The target was a DUF306 domain-containing protein from Alphaproteobacteria.

Target sequence: MPVSHFTKMISWPARLVPVLLVALTACAGDETLSAYGAAGKTWRLSQIDGAPFSAAATLEFPAPGKIAGQAPCNAYRAESTAPYPWFDTTGLSSTRKVCPELLEETRFLEALQTMGEAEVTGDVLILRNGSGREMLFRADG

Starting nanobody, numbered sequentially along the chain rather than by an antibody scheme: QVQLVESGGGLVQAGGSLRLSCAASGSNFSENAMGWYRQAPGKQRELVAAIYDGESPYYADSVKGRFTLSRDNAKNTVYLQMNSLKPEDTAVYYCNVVLLRNYWGQGTQVTVSS

Predicted starting complex, target first:
């Protein structure tokens, strides 16, 4: 198995172990967070960096490789194709409405776009990055 | 590198007018909101007016009908025309541009004397 783990993601020495690859007929499978408990739920942002988030923001996984939701002022969507436990956001687009919570919307969307890792356990979703940033979401039951 | 240059603040009597300008450079801002916040002493910073290119401007209720926001995309500049000024409009006014993060000017003082 080609070691796709830590060798490229860390600035240190790495070991590669070759293995047989049998990925030719992968089930077109969703390797993203949506396949690991995130799909089918509306994830509501509770905290950024340990502090309560004071506006409404949601995250959903409507299809493999896709994320979407409602930021404080605008609906948004993006691609998110990294395999779990990794996470990424590319090609983010949103509607273009200004509302009083625009600063909080910016904080939400900026933080979301810096996230590189995910953990899902039941109704808790945590996004993290290498600079120590963290977003905590909760789903309704 | 993003830079914001603000101008147009000052002292004016109630009922007077001022025009604030903010020129932005260092990036293409055509897809981004540009606008103004203000902060009076002891109060939270509040959104005054902002605009996405091609959209209608947003105005806080306290300034609607008195303030006019306009945007010149060729110059990456937003203007805030402030008419019928009141002492309650006294604050530091901050230009804001939204990209991956908020960019702020240094602020310009507006003082409205009664």
């Amino acid at each position: 198995m080609p070691v796709s783990h830590f060798t490229k993601m860390i600035s240190w020495p790495a070991r590669l172990v070759p293995v047989l690859l049998v990925a030719l007929t992968a089930c077109a499978g969703d390797e993203t967070l949506s396949a690991y408990g995130a799909a089918g739920k509306t994830w509501r942002l509770s905290q950024i960096d340990g502090a309560p988030f004071s506006a409404a923001a949601t995250l959903e996984f409507p299809a493999p490789g896709k994320i979407a939701g409602q930021a404080p002022c605008n609906a948004y969507r993006a691609e998110s194709t990294a395999p779990y436990p990794w996470f990424d956001t590319t090609g983010l687009s949103s509607t273009r409405k200004v509302c009083p919570e625009l600063l909080e919307e910016t904080r939400f969307l900026e933080a979301l776009q810096t996230m590189g890792e995910a953990e899902v356990t039941g109704d808790v979703l945590i996004l993290r990055n290498g600079s120590g940033r963290e977003m905590l979401f909760r789903a309704d039951g | 590198q993003v830079q914001l240059v603000e101008s147009g603040g000052g002292l004016v009597q109630a009922g007077g007018s001022l025009r604030l300008s903010c020129a932005a450079s260092g990036s293409n801002f055509s897809e981004n909101a540009m606008g103004w916040y203000r902060q009076a002493p002891g109060k939270q910073r509040e959104l005054v007016a902002a605009i996405y290119d091609g959209e209608s401007p947003y105005y806080a209720d306290s300034v609607k009908g008195r303030f006019t926001l306009s945007r010149d995309n060729a110059k990456n500049t937003v203007y805030l025309q402030m008419n019928s000024l009141k002492p309650e409009d006294t604050a530091v006014y901050y230009c804001n541009v939204v990209l991956l993060r908020n960019y702020w000017g240094q602020g310009t003082q507006v003082t409205v004397s009664s």

All structures and changes in binding described here were computed, and none was checked by experiment.

## Variant 1: V98->L, L99->R, L100->F

All three substitutions fell in CDR3. Binder V98 lay against target T106 and binder L100 against target Q113, while L99 had no stable contact. Predicted binding was greatly improved, and this variant became the current lead.

L98 reached target L102 as well as T106. R99 hydrogen-bonded to target S94 and its backbone, lay along target R96 despite their like charges, and made a backbone hydrogen bond to T106. F100 settled against target L92, S93, S94 and L109, with a backbone hydrogen bond to Q113. Binder D53 lost its backbone bond to R96. The larger side chains probably helped by bridging the target's loop and helix, though their separate shares were not resolved.

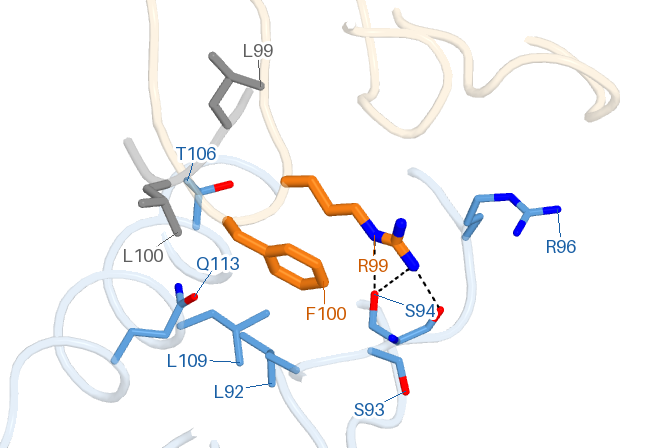
Binder L99->R and L100->F, with old side chains in gray, new ones in orange, and target residues including L92, S94, R96 and L109 in blue. Each close-up shows one of several predicted models, with close polar atoms joined by dashes; the description keeps to bonds found in a majority of the models.

## Variant 2: E31->D, E55->G, R99->L

Binder E31 in CDR1 formed a salt bridge with target R96, E55 in CDR2 only grazed that residue, and R99 bonded to target S94. The combination was predicted to weaken binding severely. No reliable pose emerged. Leucine cannot make arginine's side-chain hydrogen bonds, but any of the substitutions may have contributed.

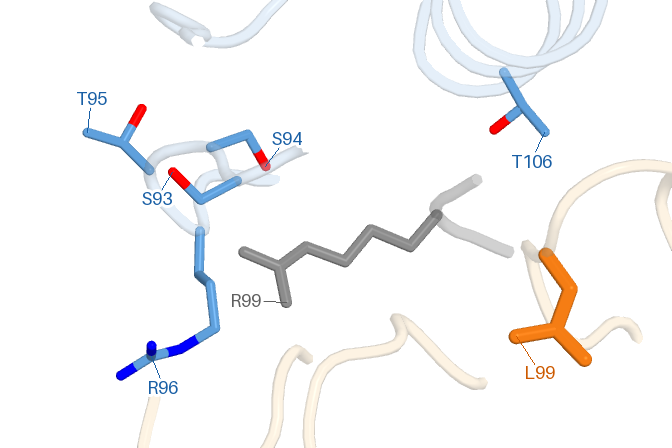
Binder R99->L, overlaid on the current lead's pose near target S94, R96 and T106.

## Variant 3: Y58->R, R99->Y, R101->Y

In CDR2, binder Y58 covered target V98 and P100. R99 engaged target S94 and R96, and R101 sat at the fringe of target T106 and E110. This was a much poorer predicted binder, and it could not be placed with confidence. Putting a charge on a nonpolar patch while disturbing the S94 bonds was a plausible cause.

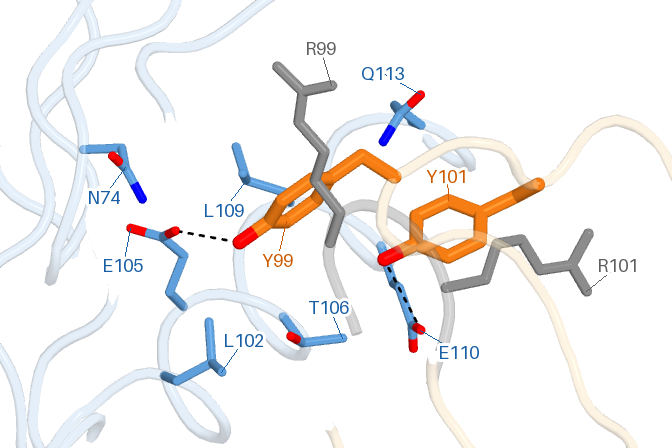
Binder R99->Y and R101->Y, with target residues including E105, T106, L109 and E110.

## Variant 4: A33->V, R99->T, F100->R

Binder A33 in CDR1 brushed target L102, R99 held target S94, and F100 occupied the patch around target L92 and L109. Predicted binding was reduced. V33 only skimmed target V98 and L102, and neither T99 nor R100 kept a lasting contact. Threonine was probably too short to replace arginine, and a charged side chain ill suited to the leucine patch.

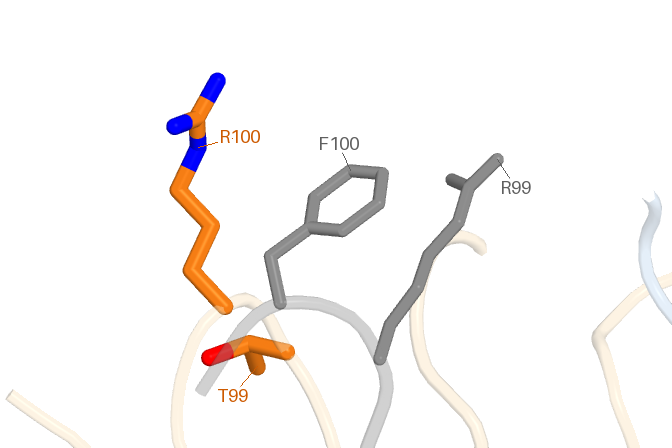
Binder R99->T and F100->R, with the current lead overlaid on the new pose and no target residue near enough to draw.

## Variant 5: E31->D

Here the binder's salt-bridge partner for target R96 was shortened, with nothing else changed. The substitution was predicted to weaken binding. D31 hardly reached R96, binder R99 stopped lying against it, and F100 slipped off target S93 and S94. The negative charge apparently needed glutamate's extra methylene to span the gap.

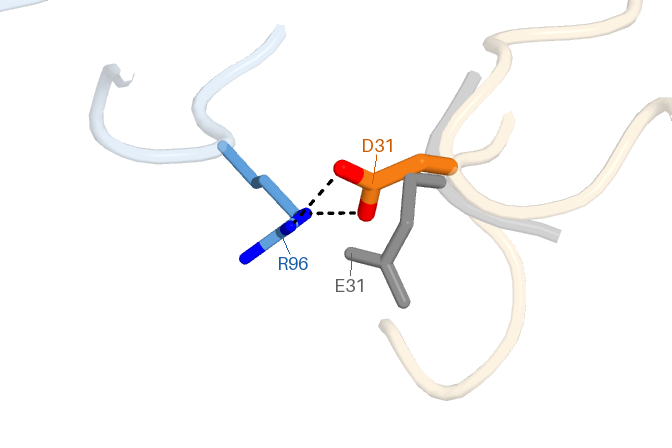
Binder E31->D beside target R96.

## Variant 6: N32->D

Binder N32 in CDR1 had no persistent contact with the target. With aspartate there, predicted binding fell sharply.

D32 made no stable contact either, but R99 lost its bonds to target S94 and Y52 left target K97. D53 regained its backbone bond to target R96, and R101 moved against target T106 and R107. The effect seemed indirect, perhaps a rearrangement of the binder's loops around the new charge.

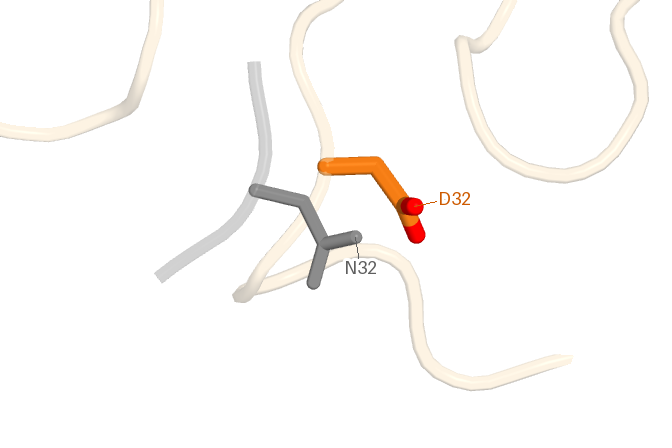
Binder N32->D, with no target residue close enough to show.

## Variant 7: Y52->E

The ring of binder Y52 in CDR2 rested on target R96, K97 and V98. Glutamate in its place gave a far poorer predicted binder, with no trustworthy pose. Although an acid might seem a match for arginine and lysine, this stretch probably needed a broad surface against their aliphatic stems and the valine.

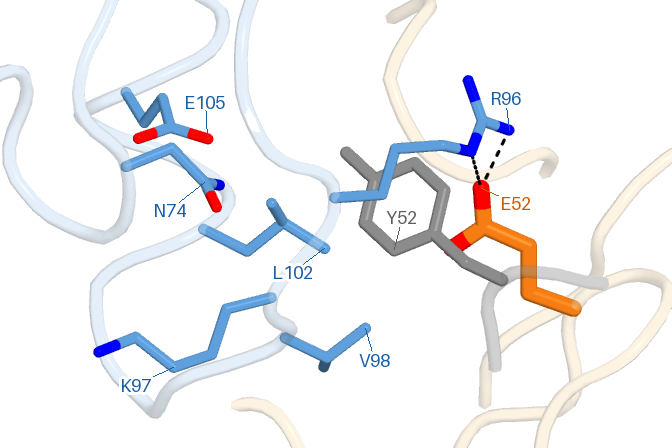
Binder Y52->E, with target residues including R96, K97 and V98.

## Variant 8: Y52->N

The same tyrosine, lying across target R96 to V98, was exchanged for a small neutral amide. Predicted binding was greatly reduced, and the pose was again uncertain. Together with the glutamate result, this pointed to the missing ring, more than to charge, as the problem.

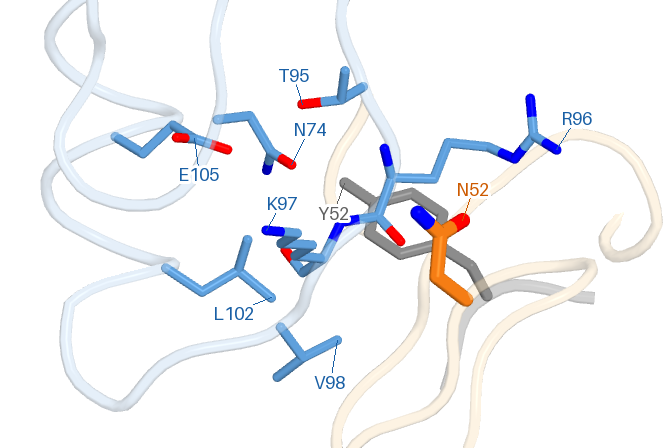
Binder Y52->N, superimposed on the current lead's pose by target R96, K97 and V98.

## Variant 9: R101->Y

Binder R101 in CDR3 made only glancing contact with target T106 and E110. Tyrosine was predicted to weaken binding substantially.

Y101 lay against target T106 and R107, and D53 recovered its backbone bond to target R96. However, R99 no longer bonded to target S94, and Y52 lost target K97. The ring's new contacts may have pulled CDR3 away from a more valuable arrangement.

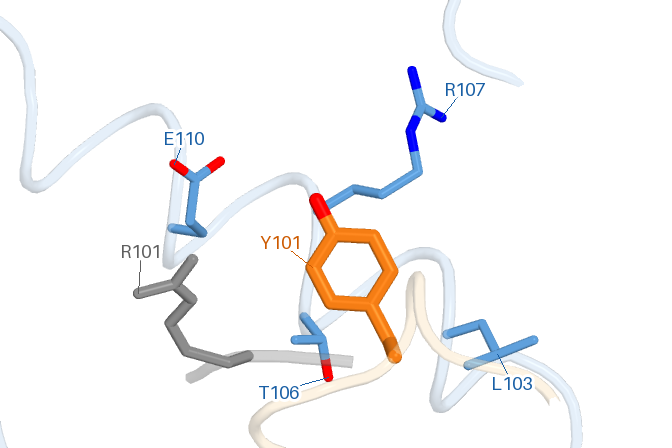
Binder R101->Y near target T106, R107 and E110, with the current lead overlaid on the new pose.

## Variant 10: F100->S

Binder F100 nestled among target L92, S93, S94 and L109, with a backbone bond to Q113. The serine variant was a much poorer predicted binder.

S100 had no steady partner. L98 lost target T106, R99 its bond to the target S94 backbone, and Y52 its contact with target K97, although D53 bonded to target R96 again. The phenyl ring therefore seemed to anchor its neighbors too.

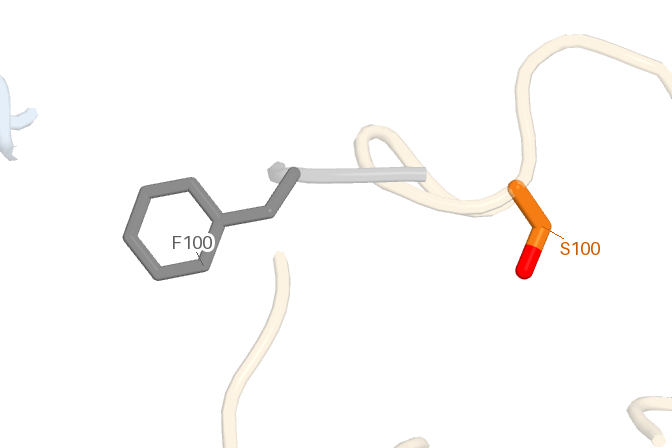
Binder F100->S, with the current lead superimposed on the new pose and no target residue in drawing range.

## Variant 11: Y52->G, Y58->N, F100->T

Three binder aromatics were replaced together: Y52 on target R96 to V98, Y58 on target V98 and P100, and F100 on the L92 and L109 patch. Predicted binding dropped steeply, and no dependable pose was found. The small replacements presumably left too little nonpolar surface to bury.

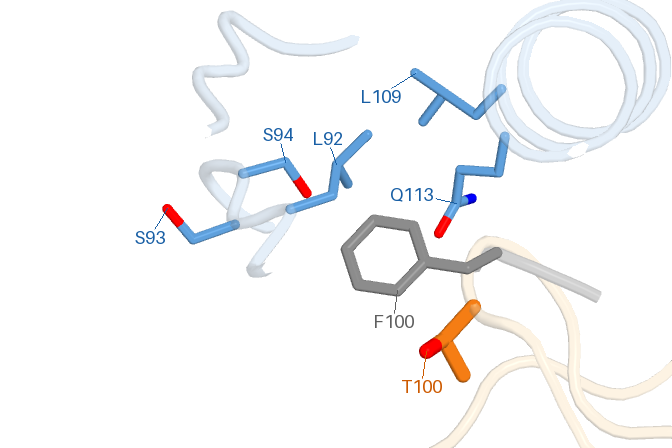
Binder F100->T, with target L92, S93, S94, L109 and Q113.

## Variant 12: Y58->L, L98->F, R101->L

Binder Y58 touched target V98 and P100, L98 touched target L102 and T106, and R101 grazed target T106 and E110. The result was a poorer predicted binder.

L58 contacted target V98, C99 and P100, F98 traded T106 for target L103, and L101 lay against E110. Binder A50 lost target V98. The contacts did not clearly explain the decline, though leucine is a less natural neighbor for glutamate than arginine is.

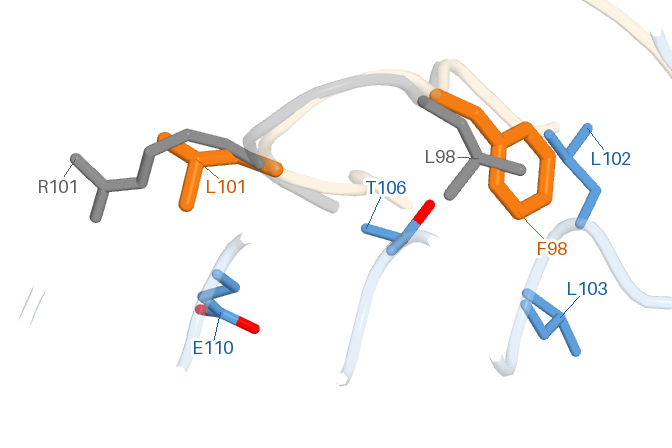
Binder L98->F and R101->L beside target L102, L103, T106 and E110.

## Variant 13: Y58->W, R99->H, F100->V

Binder Y58 sat on target V98 and P100, while R99 and F100 gripped the loop around target S94. These substitutions were predicted to weaken binding greatly.

W58 kept the tyrosine's partners. H99 turned to the helix, hydrogen-bonding to target E105, touching L109 and making a backbone bond to Q113, while V100 had no lasting contact. L98 lost target T106, and binder L47, D53 and N102 picked up target L102, R96 and E110, respectively. These gains apparently could not offset CDR3 letting go of the loop.

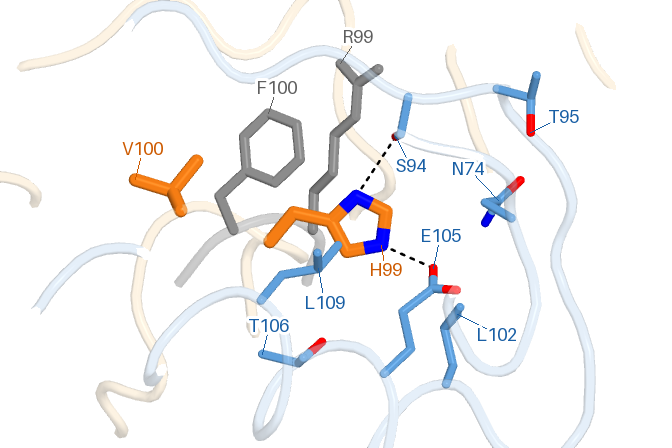
Binder R99->H and F100->V, with target residues including S94, E105 and L109.

## Variant 14: F100->V

Valine alone replaced the binder's ring on the target L92 and L109 patch. Predicted binding was strongly reduced. V100 found no stable partner, and R99 lost both target R96 and its bond to the S94 backbone, while D53 regained its bond to R96. As with serine, the side chain was probably too small, so being hydrophobic was not enough.

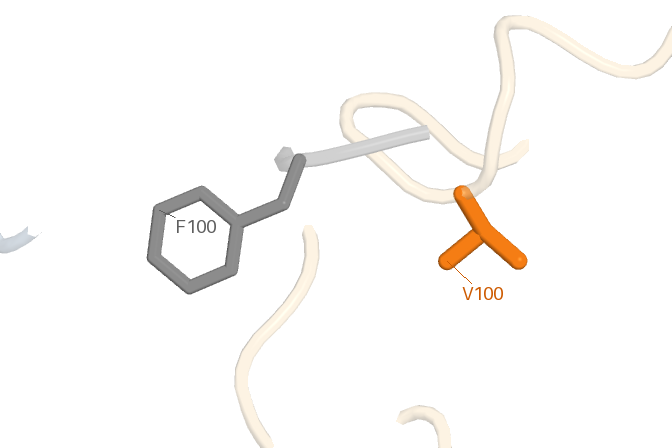
Binder F100->V, with the current lead laid over the new pose and no target residue near enough to include.

## Variant 15: N102->S

Binder N102 in CDR3 rested against target T106. Serine was predicted to strengthen binding, and this variant became the current lead.

S102 only brushed target T106 and E110. Framework L47 gained contact with target P100, and D53 restored its backbone bond to target R96. R99 kept its S94 bonds, but gave up its backbone bond to T106 and the close approach of its charge to that of R96. The smaller residue may have let the binder settle with less repulsion.

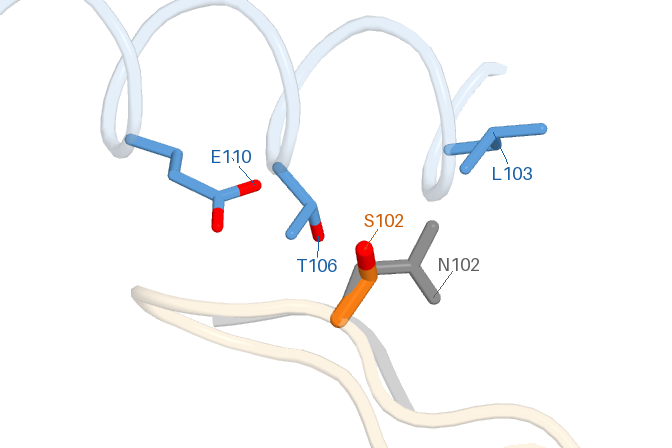
Binder N102->S near target L103, T106 and E110.

## Final design

Variant 15 was the best overall, carrying V98->L, L99->R, L100->F and N102->S. It was a far better predicted binder than the starting nanobody, and its interface was modelled with confidence.

Final sequence: QVQLVESGGGLVQAGGSLRLSCAASGSNFSENAMGWYRQAPGKQRELVAAIYDGESPYYADSVKGRFTLSRDNAKNTVYLQMNSLKPEDTAVYYCNVLRFRSYWGQGTQVTVSS

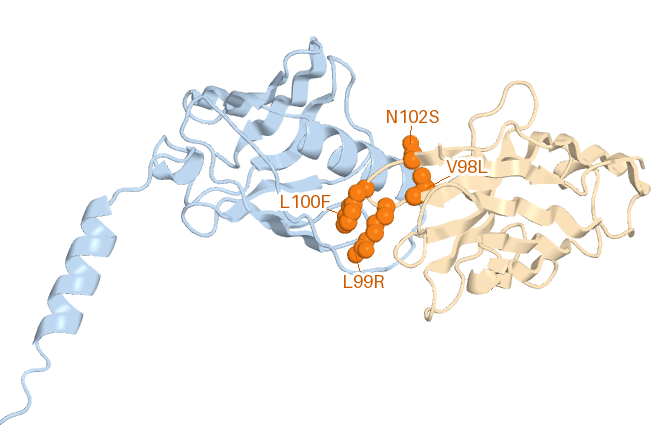
The final complex, with the target in pale blue, the binder in pale orange and the substituted side chains as orange spheres.

## What the predictions favored

The predictions favored a binder that held both the target's L92 to P100 loop and the following helix. On the loop, this meant a large aromatic at binder position 100 against target L92 and L109, arginine at 99 bonding to S94, tyrosine at 52 across R96 to V98, and glutamate at 31 reaching R96. Binder Y58 covered target V98 and P100, but was never changed alone. On the helix, binder L98, Y37 and W104 packed around target L103, and serine was preferred to asparagine at binder position 102.

The substitutions to avoid were small residues at binder position 100, polar ones lacking a ring at 52, aspartate at 31 or 32, and tyrosine at 101. Extra helix contacts did not improve predicted binding when they came at the expense of the hold on target S94.